The target was demethylmenaquinone methyltransferase from Nitrososphaeria.

Target sequence: MYLNDNQPPIILVLDDIHDMDMTMGVKLAQSFFNKNNSRSYDRLVKLATLGQDLIWKKKLVERVPKRSLVLEMACGTGILTSLLKQNYNKVYGIDLTFEYLYELGEKKIDIDSINGSAEFLPFQNGYFDCIVASYLPKYVDLKILVSECQRVLKKKGLLILHDFTYPKRLVYQLVWKIYFRIIKTLWRLDVRWANVFNGLDKLIINNHWDLKINSILESHGFVNIHRQYQTFETSAIISAFKDE

Starting binder: MRRFFSRLAPALFPPSDRPAQEAGRRRLEETARRSGVAFVQAERTEEGVLVALYDREGRRLDAALFPAD

All structures and binding outcomes here were predicted by computer, not measured.

## Candidate 1

The predicted binding call for R7T+L8E+F13V+G24F was a large loss, and the binder could not be placed reliably. Binder Arg7 had formed salt bridges with target Asp110 and Asp112, while binder Leu8 lay against target Tyr92, Asp112 and Ile114. Trading a positive charge and a hydrophobic side chain for threonine and an acid probably suited this partly acidic patch poorly, though no mutation was isolated.

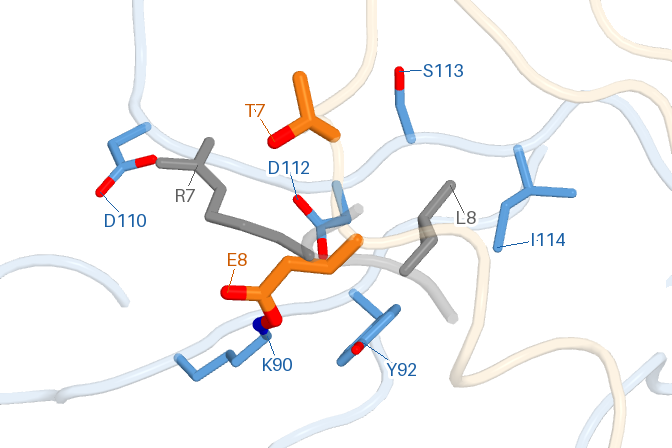
L8E and R7T near target Tyr92, Asp110, Asp112 and Ile114, with old side chains gray, new ones orange and target residues blue. Only one of the repeated predictions is pictured each time, with dashes for its possible hydrogen bonds; the discussion ignores those that don't recur across predictions.

## Candidate 2

The L12Q variant was predicted to be a far worse binder than the current lead, still the starting design. Leu12, in the binder's first helix, had rested on target Pro122 and Phe123. With glutamine no dependable complex emerged, suggesting that this nonpolar surface was a poor home for an amide.

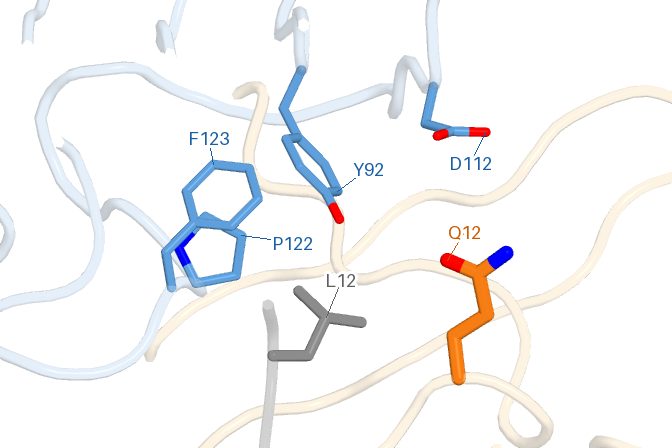
L12Q near target Pro122 and Phe123.

## Candidate 3

Swapped into the current lead, A63L did not appreciably alter predicted binding and was not kept. Ala63, on the binder's third strand, had touched target Leu14, whereas leucine found no consistent partner. That contact appeared dispensable.

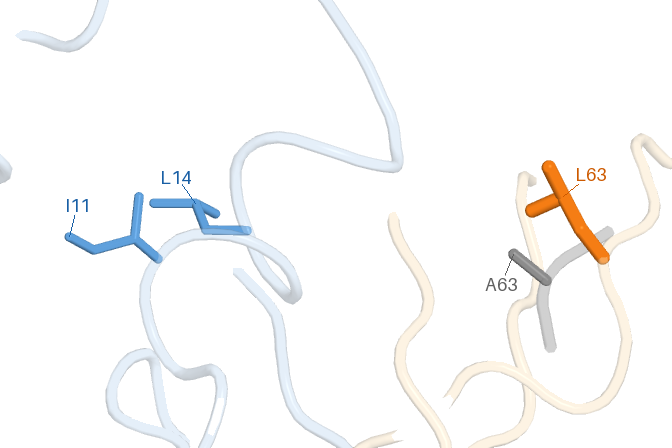
A63L near target Ile11 and Leu14.

## Candidate 4

For A11V+A23E+R44E+R56K, the computed call was a heavy loss, with the binding mode unresolved. Binder Ala11 had nestled against target Tyr92, Phe123 and Tyr127, its backbone hydrogen-bonded to that of Gln124. Binder Arg44 had paired with the backbone of target Phe120 and formed a salt bridge with Glu148. Crowding by valine or the charge reversal could have been responsible.

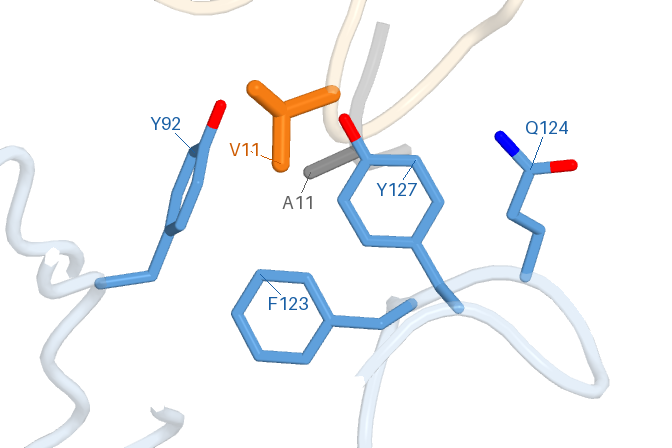
A11V near target Tyr92, Phe123, Gln124 and Tyr127.

## Candidate 5

The A11L+R44Q+T45V+A52V variant was modelled as a much poorer binder than the current lead and had no trustworthy placement. Binder Ala11 again grew within its aromatic surroundings, and Arg44 lost its charge. Binder Ala52, which had contacted target Leu14, also gained bulk, so the blame could not be assigned.

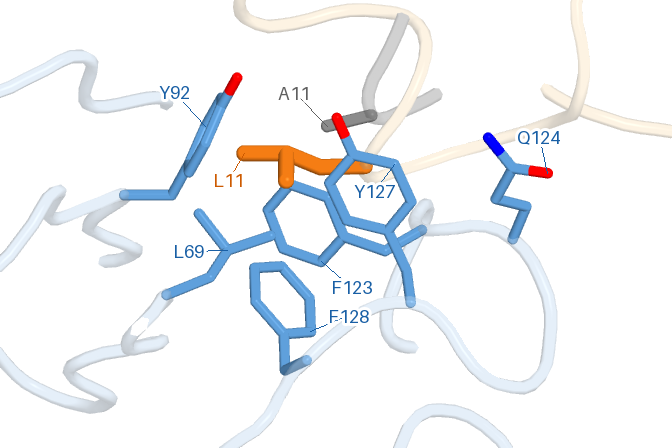
A11L near target Tyr92, Phe123 and Tyr127.

## Candidate 6

Introducing A42L severely impaired predicted binding and left the complex undefined. Ala42, on the binder's first strand, had hydrogen-bonded backbone to backbone with target Asn115 while its methyl group met Pro122. Such strand pairing needs a close approach, which the larger side chain probably obstructed.

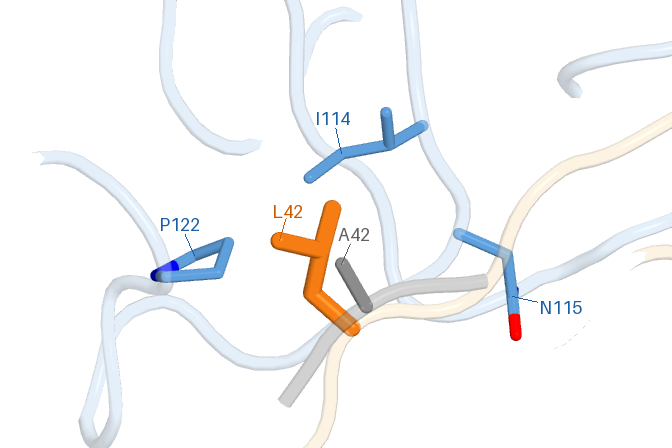
A42L near target Ile114, Asn115 and Pro122.

## Candidate 7

The predicted call for G24Y+A42I+A52F+R56M was a large loss, without a credible binding mode. Isoleucine at binder position 42 may have crowded the pairing with target Asn115, as leucine seemed to. Phenylalanine beside target Leu14, or either remaining mutation, could also have contributed.

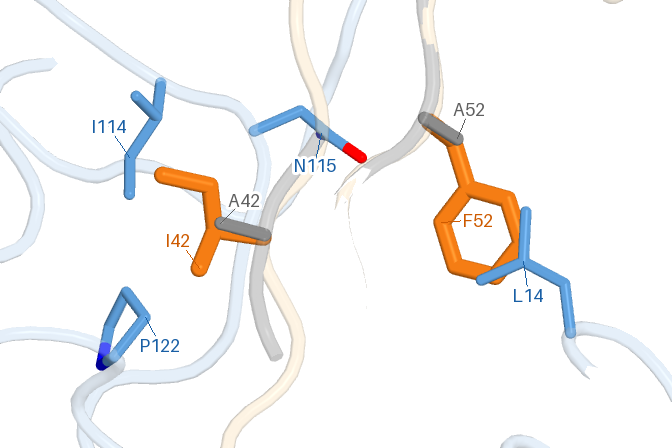
A42I and A52F near target Leu14, Asn115 and Pro122.

## Candidate 8

The A20E variant was predicted to bind about as well as the current lead, which stayed in place. Neither alanine nor glutamate at this position in the binder's second helix engaged the target consistently, so the added charge apparently mattered little.

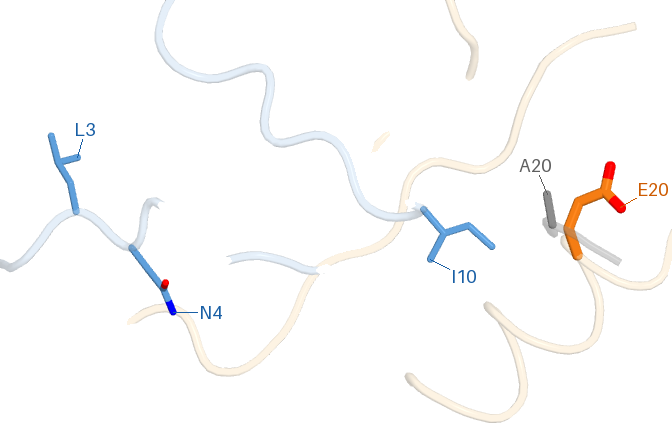
A20E near target Leu3, Asn4 and Ile10.

## Candidate 9

Placed in the current lead, L65A left computed binding essentially unchanged and was not adopted. Leu65, on the binder's third strand, had no lasting target contact, and alanine made none either.

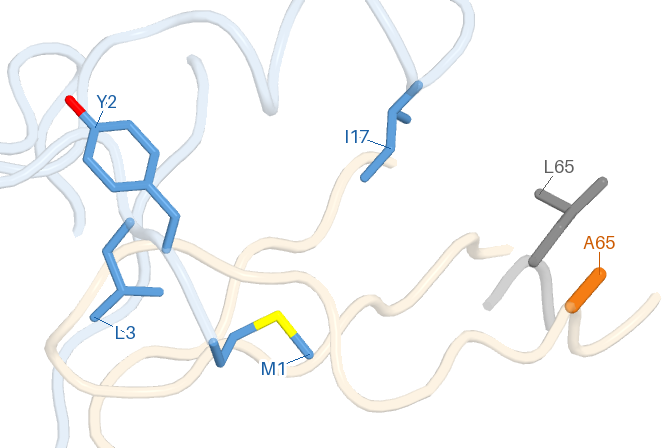
L65A near target Met1, Tyr2, Leu3 and Ile17.

## Candidate 10

For R60K, the predicted call was no real change, and the current lead stood. Binder loop residue Arg60 had touched target Leu14 and formed a salt bridge with Asp15. Lysine kept neither interaction, while binder Arg56 settled against target Tyr102. The salt bridge was probably either peripheral or offset by that new contact.

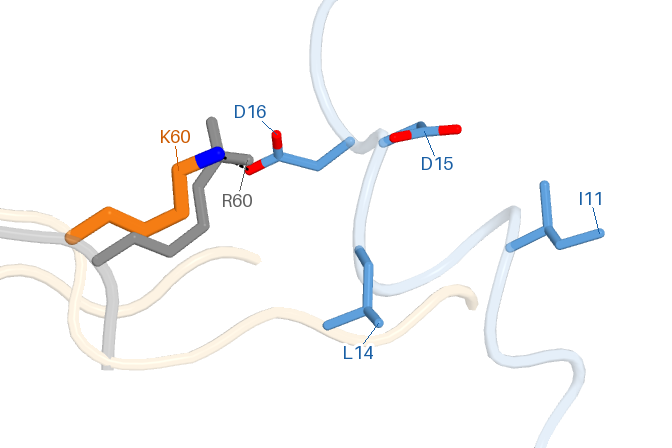
R60K near target Leu14 and Asp15.

## Candidate 11

The F4L variant was predicted to be a far better binder and became the current lead. In the binder's N-terminal loop, leucine touched target Asp112 just as phenylalanine had. Elsewhere, binder Leu12 reached target Ile114, binder Gln41 met target Phe98, and binder Val49 met target Pro122, although binder Arg7 lost its salt bridge to target Asp110. The smaller, more flexible side chain may have let the binder seat more closely, since the local contact alone did not explain the gain.

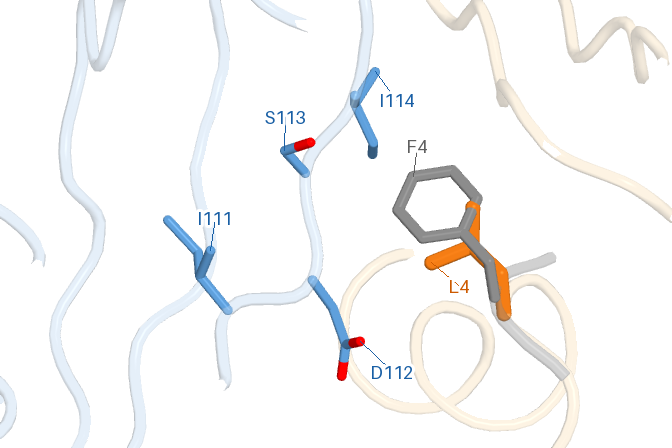
F4L near target Ile111, Asp112 and Ile114.

## Candidate 12

Added to the current lead, R27Y+A38K+E43F+T45S boosted predicted binding, and all were carried forward with F4L. On the binder's first strand, Phe43 kept the glutamate's contacts with target Leu14 and Phe120 and added Gly116 and Ser117. An aromatic ring plausibly suited this largely nonpolar patch better than a carboxylate. Binder Lys38 newly leaned on target Tyr102, Ser45 only grazed target Ile17, and Tyr27 stayed unengaged.

The binder also shifted. Its Arg7 regained the salt bridge to target Asp110 and added contacts with Tyr92 and Asp112, while binder Leu4, Leu12 and Gln41 lost touch with target Asp112, Ile114 and Phe98, respectively. No single mutation could be credited.

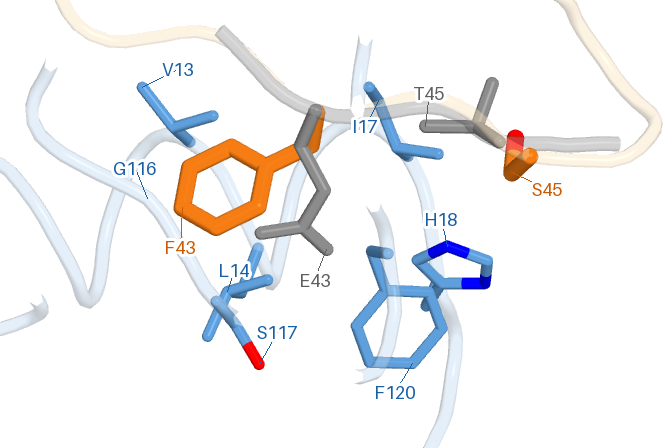
E43F and T45S near target Leu14, Ile17, Gly116, Ser117 and Phe120.

## Candidate 13

The computed binding call for R7I+L12F+L50V+L65Y was a steep loss, with no reliable arrangement of the chains. Isoleucine could not reproduce the salt bridges from binder Arg7 to target Asp110 and Asp112. Phenylalanine may also have been too large for binder Leu12's place on target Pro122 and Phe123, and valine shortened binder Leu50, which had touched target Val13. These effects were not separated.

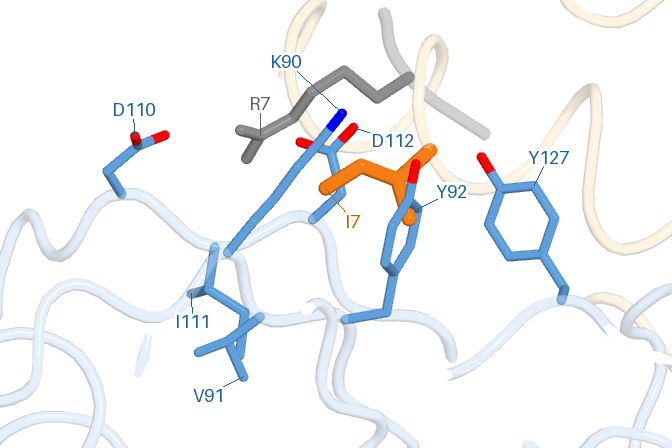
R7I near target Tyr92, Asp110 and Asp112.

## Candidate 14

The R2I+V40Q+R44Y+R56E variant was predicted to bind far worse than the current lead, and its position was uncertain. Binder Arg2 had formed salt bridges with target Asp110 and Asp112, and binder Val40 had covered target Ile114. Binder Arg44 had hydrogen-bonded to the backbone of target Pro122 and Phe123, and binder Arg56 to target Tyr102. Losing the arginines or putting an amide against Ile114 could each have hurt.

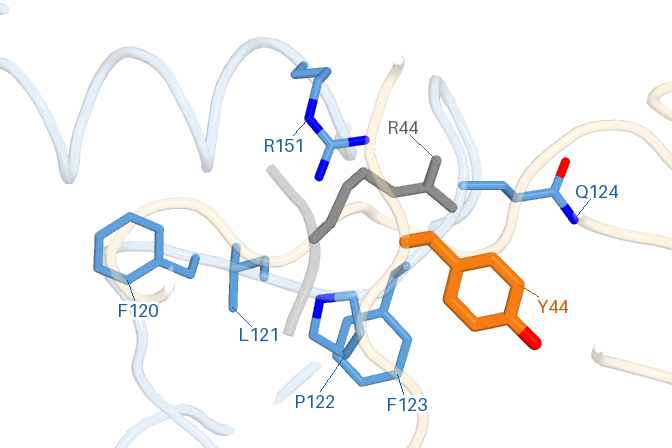
R44Y near target Phe120, Pro122, Phe123 and Arg151.

## Candidate 15

Swapped into the current lead, A11F+L12F+Q41S+A52P sharply impaired modelled binding and gave no convincing complex. The new rings replacing binder Ala11 and Leu12 may have overfilled the space around target Phe123. Serine was probably too short for binder Gln41's hydrogen bond to target Asn115, and proline could have distorted the binder's second strand. Any of these might account for the result.

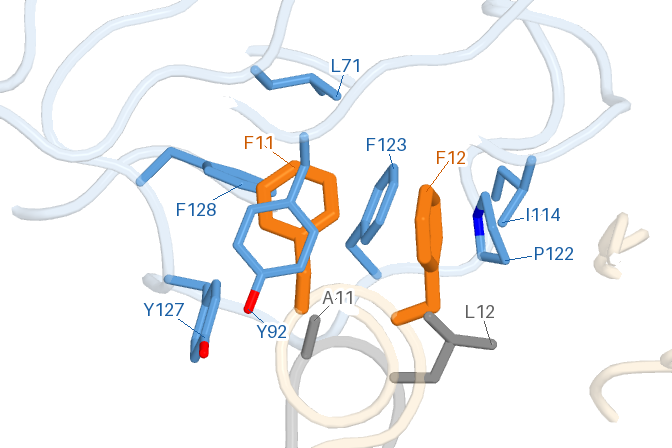
A11F and L12F near target Tyr92, Pro122, Phe123 and Tyr127.

## Candidate 16

The predicted call for R7H+F39Y+R44H+R59F was a large loss, and the binding mode was again unclear. Histidine, shorter and mostly neutral, was unlikely to replace the polar contacts of binder Arg7 or Arg44. Tyrosine added a hydroxyl where binder Phe39 had fitted against target Phe98, Leu101 and Tyr102, while binder Arg59 had no regular partner. The cause remained unassigned.

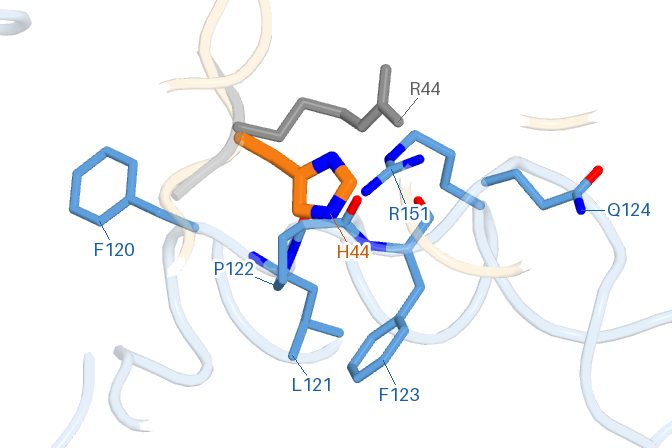
R44H near target Phe120, Pro122, Phe123 and Arg151.

## What the predictions favored

The best design was candidate 12, carrying F4L+R27Y+A38K+E43F+T45S. It had a confidently modelled interface and was predicted to bind far better than the start.

Final binder: MRRLFSRLAPALFPPSDRPAQEAGRRYLEETARRSGVKFVQAFRSEEGVLVALYDREGRRLDAALFPAD

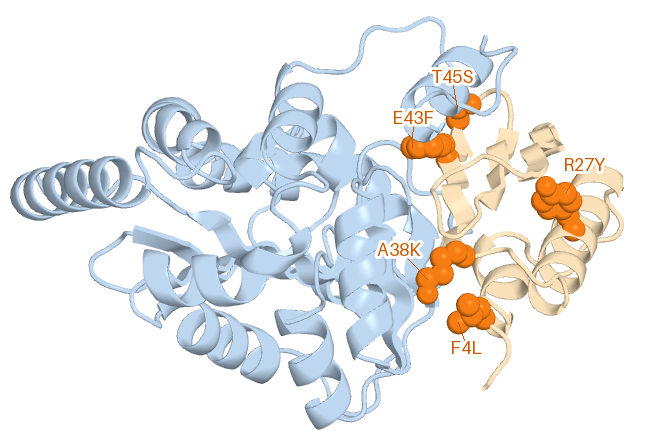
The final complex, with the target pale blue, the binder pale orange and side chains that differ from the start as orange spheres.

The predictions favored a binder strand paired with the target backbone, through Val40 and Ala42 to target Asn115 and through Arg44 to target Phe120. Along it, a small side chain suited position 42. The best design also laid Phe39 against target Phe98, Leu101 and Tyr102, and Phe43 against target Leu14 and Phe120.

In the binder's first helix, the favored arrangement was hydrophobic Leu8 on target Tyr92 and Ile114, small Ala11 among the target's aromatic rings, and Leu12 on target Pro122 and Phe123. Positively charged Arg2 and Arg7 complemented target Asp110 and Asp112. Leucine clearly outperformed phenylalanine at binder position 4, while the substitutions tried at 20, 60, 63 and 65 made little difference.

The clearest things to avoid were a polar side chain like glutamine at binder position 12 and bulk at 42. Enlarging Ala11 or replacing Arg7 or Arg44 also always accompanied large predicted losses, though only in combination with other mutations.